Antibody Fv variants against a Bacteroidaceae DUF4248 domain-containing protein

The surface this antibody covers on its target, a DUF4248 domain-containing protein from Bacteroidaceae, has two main parts. A short proline-glycine-arginine loop faces the heavy chain. The end of a helix and the C-terminal tail that follows it, together with a nearby tryptophan, face CDR-H3 and the light chain.

Target sequence: MKELIEEKKFEMRAYDKVELALLYCPGRSAESALKTLMRWIKQCQPLMQALGGIGYNVRRHRFLRQEVEQIVRHLGEP

Starting Fv: VH: QVQLVQSGAEVKKPGASVKVSCKAFGYTFDFHRMHWVRQAPGQGLEWVGWIIPETGYARYAQKFQGRVTMTRDTSISTAYMELSRLRSDDTAVYYCARGEPPPSNALASWGQGTMVTVSS VL: DIQMTQSPSSVSASVGDRVTIACQASQYIEDFLNWYQQRPGKAPQLLIYAASNLQSGVPSRFSGSGSGTDFTLTINSLQPEDFATYYCQQSRSAPFTFGGGTKLEIK

Residues are numbered sequentially along each chain, without an antibody numbering scheme. All structures and binding effects described here are computed predictions, and none is a laboratory measurement. Each variant is compared with the parent, meaning the best design up to that point.

1. Light chain, R to Y at position 92: predicted binding is reduced. In the parent, this CDR-L3 arginine forms a salt bridge with target E77, and their backbones share a hydrogen bond. The tyrosine variant cannot be placed reliably on the target, so it is unclear whether the lost charge or the new phenol group is responsible. The starting design remains the parent.

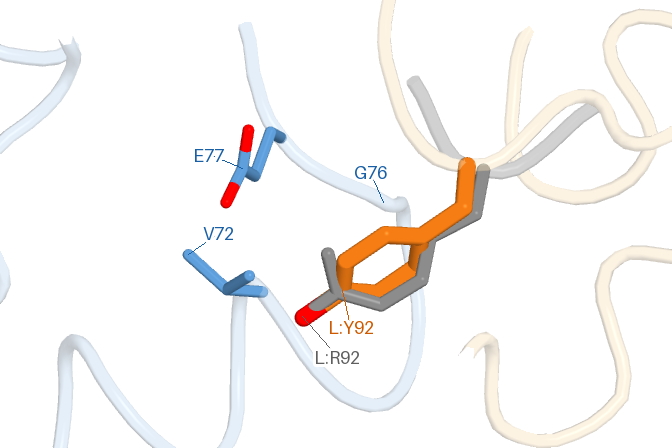
Light R to Y at position 92, with the old side chain in gray, the new one in orange and target V72, G76 and E77 in blue. Dashes in these pictures mark polar contacts in a single prediction; the text counts only contacts that most of the models share.

2. Light chain, R to Q at position 92, is expected to hurt badly. Glutamine cannot reproduce the salt bridge to target E77, and the modelled complex is too uncertain to assign new contacts. A plausible reading is that a neutral, polar side chain gives up the charge pair and offers little nonpolar surface in return. The mutation is dropped.

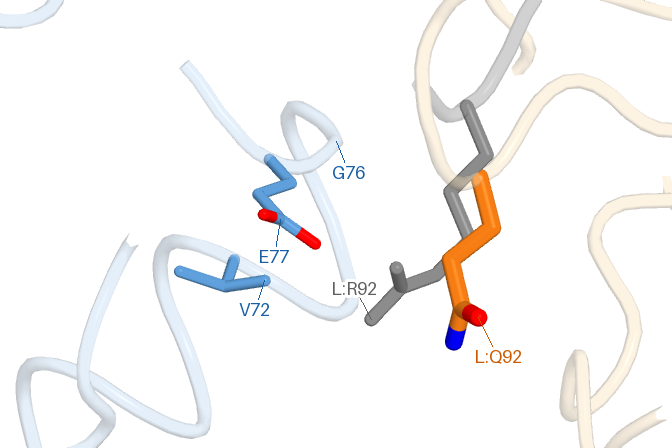
Light R to Q at position 92, beside target V72, G76 and E77.

3. Heavy chain, P to A at position 102, sharply reduces predicted binding. This CDR-H3 proline rests against target W40 and L75, a hydrophobic patch formed by helical residues. With alanine, no dependable binding arrangement emerges. Proline probably contributes both a compact nonpolar ring and a restrained loop backbone, and alanine would weaken both. The parent keeps proline.

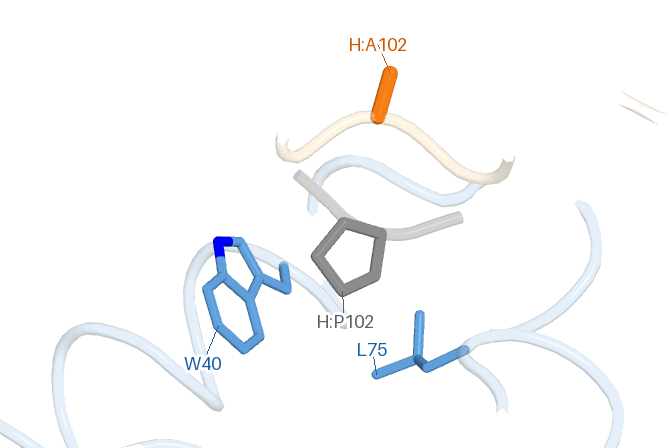
Heavy P to A at position 102, overlaid on the parent's pose with target W40 and L75.

4. Heavy chain, T to N at position 55: predicted binding is greatly reduced. The CDR-H2 threonine lies against G27 and R28 in the target loop, while the asparagine variant has no trustworthy placement. Glycine leaves the target backbone open to close approach, and threonine's short, branched shape may suit that surface better than a more polar amide. Threonine stays.

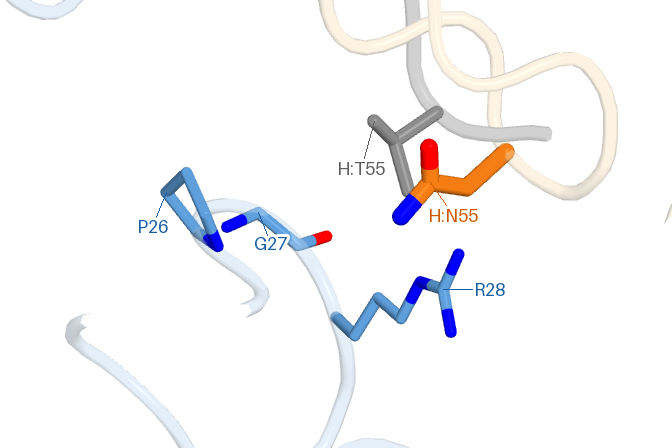
Heavy T to N at position 55, next to target P26, G27 and R28.

5. Heavy chain, P to F at position 102, is expected to hurt severely. Phenylalanine might seem a natural partner for target W40 and L75, which the proline touches, but the prediction does not settle on a bound geometry. Since both a smaller and a larger nonpolar residue fare poorly, proline's shape or backbone restraint likely matters more than hydrophobicity alone. The parent is retained.

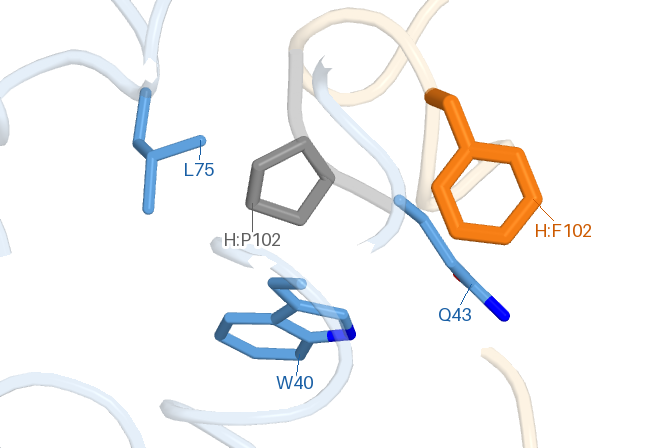
Heavy P to F at position 102, superimposed on the parent's pose with target W40, Q43 and L75.

6. Heavy chain, Y to A at position 57, reduces predicted binding. The CDR-H2 tyrosine leans on target P26, a common pairing of an aromatic ring with proline. The variant's contacts are uncertain, but a lone methyl group is probably too small to cover that proline. Alanine is not carried forward.

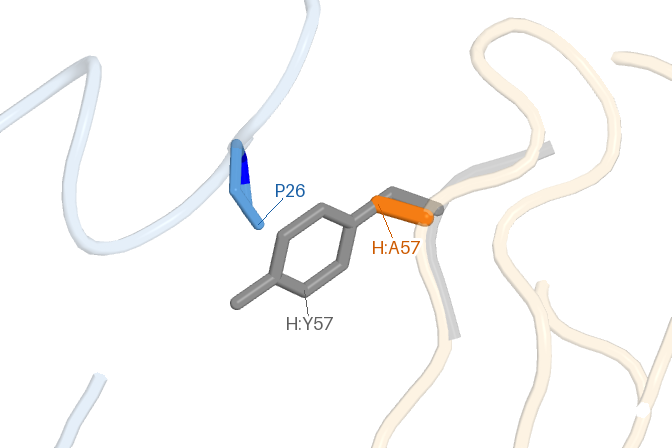
Heavy Y to A at position 57, overlaid on the parent's pose with target P26.

7. Light chain, R to F at position 92: predicted binding is improved. The salt bridge to target E77 disappears, the backbone hydrogen bond survives, and phenylalanine settles against target V72, G76 and E77. Nearby, light F32 loses its contact with target R73. Covering the junction of helix and tail appears to be worth more than the exposed charge pair. Tyrosine's poorer showing may mean that its extra hydroxyl fits badly here, although no contact establishes this. This variant becomes the parent.

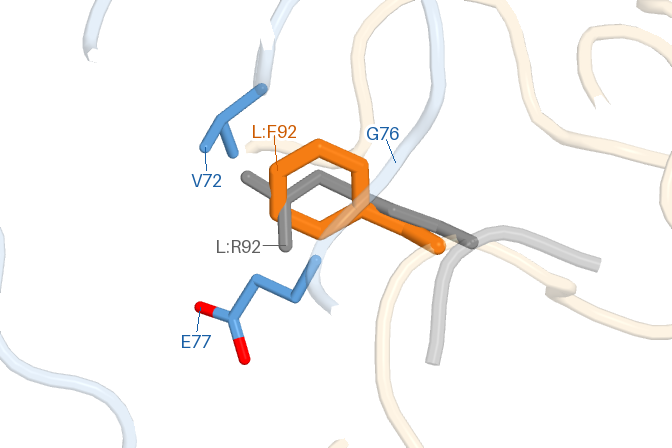
Light R to F at position 92, with target V72, G76 and E77.

8. Heavy chain, T to Y at position 55, strongly reduces predicted binding. Threonine's contact with target G27 and R28 gives way to a complex that cannot be modelled with confidence. A large ring may crowd the loop. Taken with the asparagine result, this suggests a site that is particular about shape, and threonine is kept.

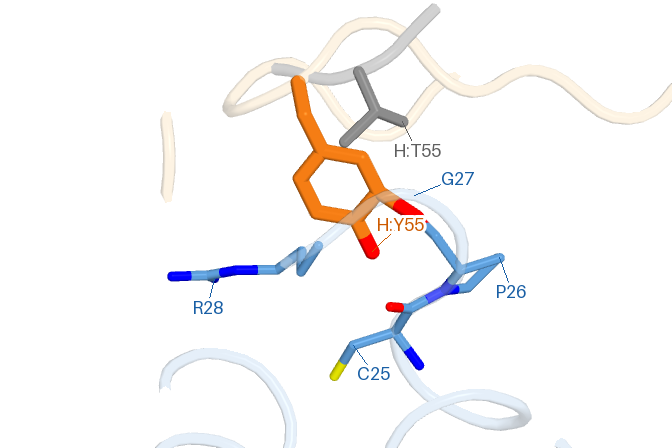
Heavy T to Y at position 55, alongside target C25, P26, G27 and R28.

9. Heavy chain, E to R at position 54, is expected to hurt a great deal. The parent's CDR-H2 glutamate makes a salt bridge with target R28. Reversing the charge removes that attraction and would bring two positive side chains together. Repulsion is a reasonable inference, though the variant's position on the target is unresolved. Glutamate remains.

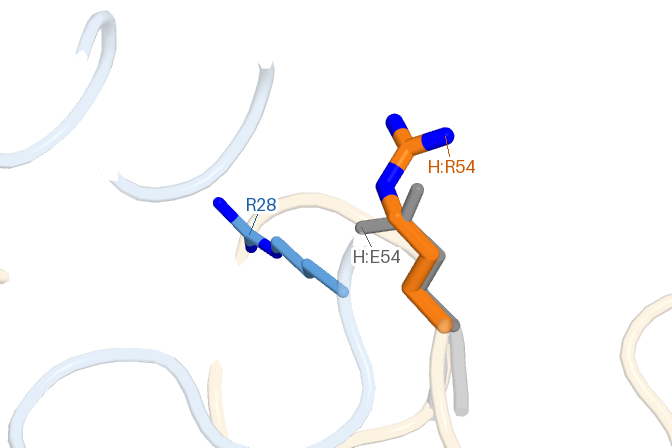
Heavy E to R at position 54, laid over the parent's pose with target R28.

10. Heavy chain, R to V at position 33: predicted binding is much reduced. This CDR-H1 arginine donates a hydrogen bond to the backbone of target Y24, just before the loop. The valine variant yields no reliable complex, probably because its side chain has neither the reach nor a donor group for that bond. The parent keeps arginine.

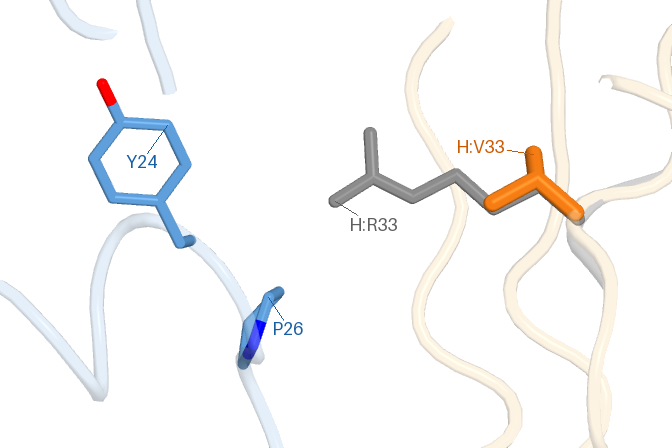
Heavy R to V at position 33, superimposed on the parent's pose with target Y24 and P26.

11. Light chain, F to H at position 32, is expected to help. The CDR-L1 phenylalanine lies across target H74, L75 and G76. Histidine keeps the L75 contact and adds a hydrogen bond to the backbone of target R73, while heavy P103 also comes against target L75. Backbone carbonyls at the end of a helix often lack partners within the helix, so a ring that can donate a hydrogen bond plausibly suits this spot. The new parent carries both light H32 and light F92.

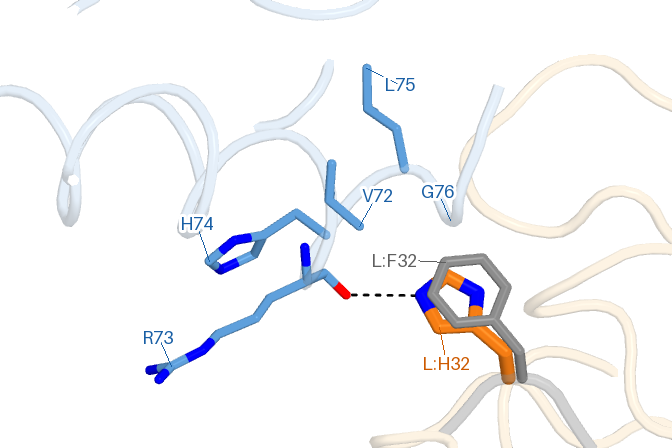
Light F to H at position 32, with the target stretch from V72 to G76.

12. Heavy chain, N to R at position 105, improves predicted binding. The CDR-H3 asparagine hydrogen bonds to the backbone of target L75. Arginine instead runs along target G76 and bonds to the backbone of target E77, and the contact between heavy P103 and target L75 is lost. The gain likely comes from a longer donor that can also lie against the tail. Its positive charge may suit the acidic surroundings, but no salt bridge is modelled. The mutation joins the parent.

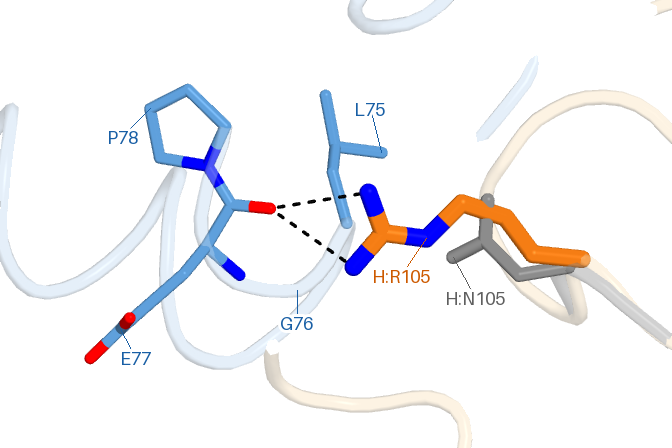
Heavy N to R at position 105, near target L75, G76, E77 and P78.

13. Heavy chain, R to Y at position 105: predicted binding is sharply reduced. Tyrosine only grazes target Y24, L75 and E77, without arginine's contact on G76 or its hydrogen bond to the E77 backbone. Bulk alone seems insufficient, perhaps because a rigid ring cannot follow the tail as a flexible chain can. Arginine stays.

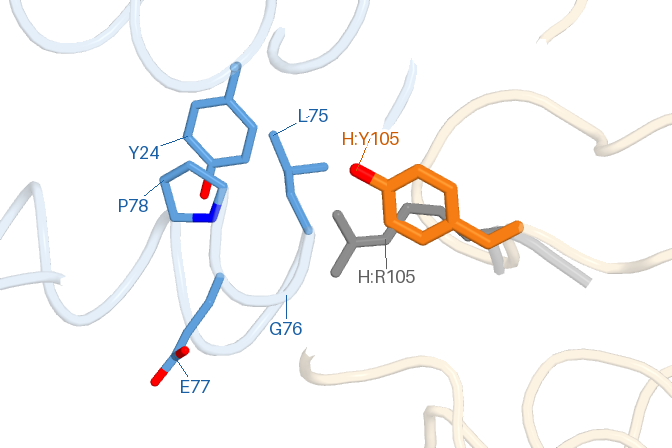
Heavy R to Y at position 105, with target Y24 and L75 through P78.

14. Heavy chain, D to T at position 30, leaves predicted binding essentially unchanged. Neither residue at this CDR-H1 position makes a persistent contact with the target, which probably explains why removing the charge matters so little. The parent stays as it is.

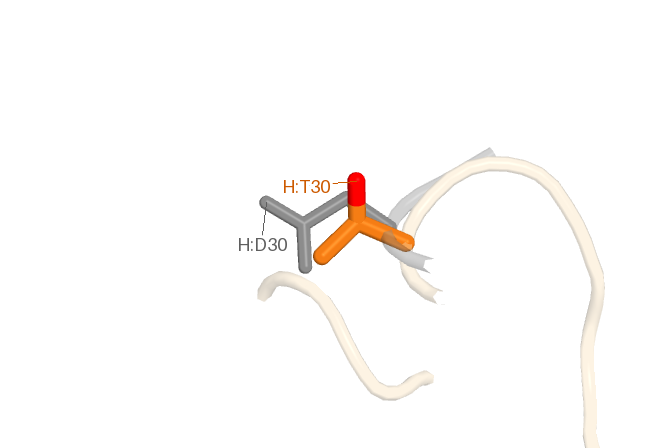
Heavy D to T at position 30, with no target residue close enough to draw.

15. Heavy chain, F to D at position 31, is expected to make little difference. Replacing an aromatic ring with an acid is a drastic chemical change, yet neither side chain steadily engages the target. A residue can belong to a CDR, here CDR-H1, without being part of the interface. The mutation is not adopted.

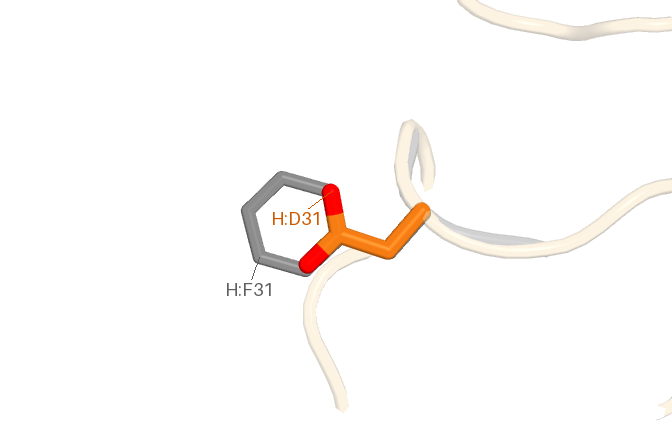
Heavy F to D at position 31, with no target residue near enough to be shown.

16. Heavy chain, R to E at position 105, greatly reduces predicted binding. Arginine's contacts with target G76 and E77 vanish, and glutamate finds no lasting partner. Heavy P103 regains its contact with target L75, evidently without compensating. Glutamate cannot donate the hydrogen bond and may also be repelled by the acidic tail. The parent retains arginine.

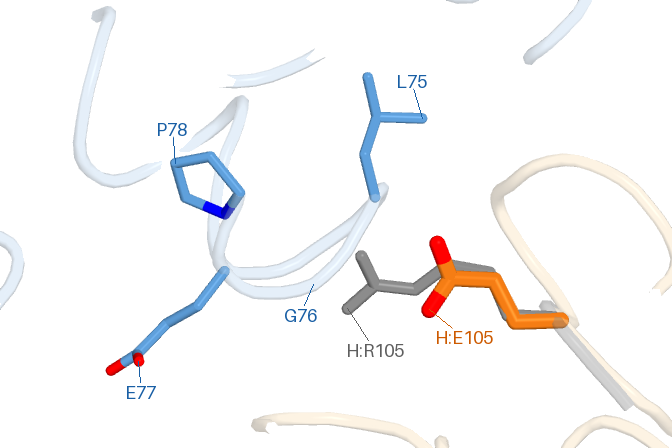
Heavy R to E at position 105, shown with target L75, G76, E77 and P78.

17. Heavy chain, Y to V at position 57: predicted binding is about unchanged. Valine sits against target P26 as tyrosine does. Given the loss with alanine, this position appears to need some nonpolar bulk, with no requirement for an aromatic ring or a hydroxyl. Tyrosine remains in the parent.

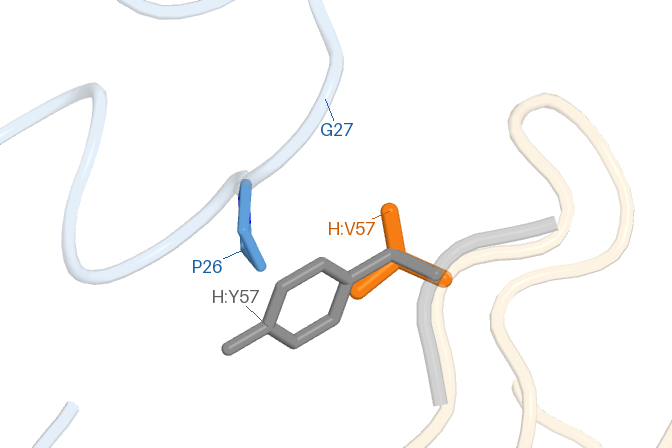
Heavy Y to V at position 57, beside target P26 and G27.

18. Light chain, S to T at position 93, is expected to be roughly neutral. Both CDR-L3 residues touch target E77 and hydrogen bond to it. The shared hydroxyl presumably does the work, with the extra methyl group simply tolerated. Serine is kept.

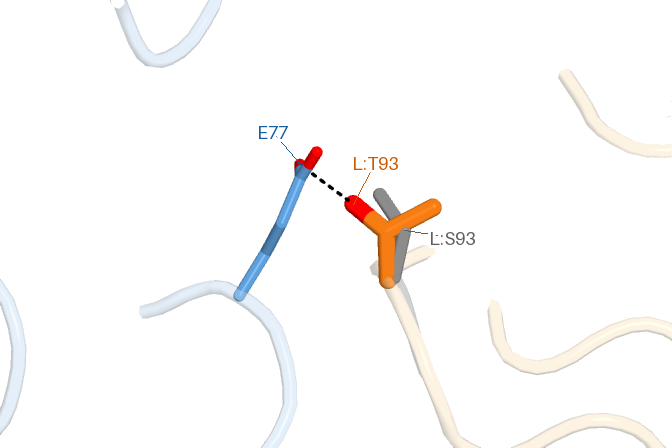
Light S to T at position 93, next to target E77.

The best design overall is variant 12, which combines light R to F at position 92, light F to H at position 32 and heavy N to R at position 105. Its predicted binding is greatly improved over the start, and its interface is modelled with confidence.

Final Fv: VH: QVQLVQSGAEVKKPGASVKVSCKAFGYTFDFHRMHWVRQAPGQGLEWVGWIIPETGYARYAQKFQGRVTMTRDTSISTAYMELSRLRSDDTAVYYCARGEPPPSRALASWGQGTMVTVSS VL: DIQMTQSPSSVSASVGDRVTIACQASQYIEDHLNWYQQRPGKAPQLLIYAASNLQSGVPSRFSGSGSGTDFTLTINSLQPEDFATYYCQQSFSAPFTFGGGTKLEIK

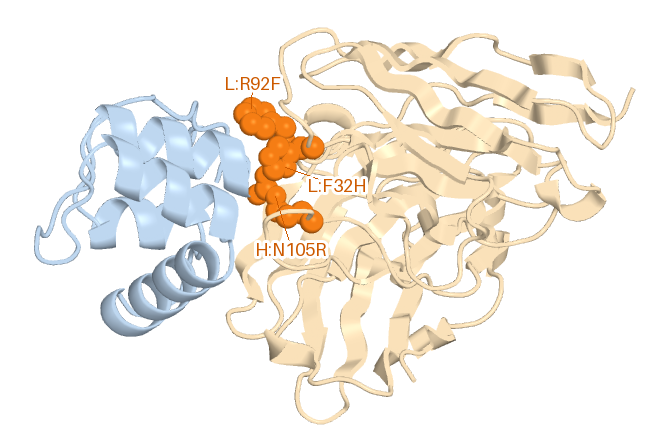
The whole final complex, with the target in pale blue, the binder in pale orange and the side chains that differ from the start as orange spheres.

At the target's helix end and tail, the predictions favor side chains that cover the surface and hydrogen bond to exposed backbone. That means a nonpolar ring at light 92 over target V72, G76 and E77, a hydrogen-bonding ring at light 32 for the target R73 backbone, and a long, flexible donor at heavy 105 for the target E77 backbone. Either serine or threonine serves at light 93, and target W40 and L75 are best met by proline at heavy 102.

Around the target loop, the predictions favor arginine at heavy 33 for the target Y24 backbone, an acid at heavy 54 for target R28, compact threonine at heavy 55, and more nonpolar bulk than alanine at heavy 57 for target P26. Heavy 30 and 31 appear tolerant of change. The substitutions to avoid, as modelled, are charge reversal at heavy 54 or 105, tyrosine at heavy 55, heavy 105 or light 92, a polar amide at heavy 55 or light 92, a short nonpolar residue at heavy 33, and loss of the proline at heavy 102.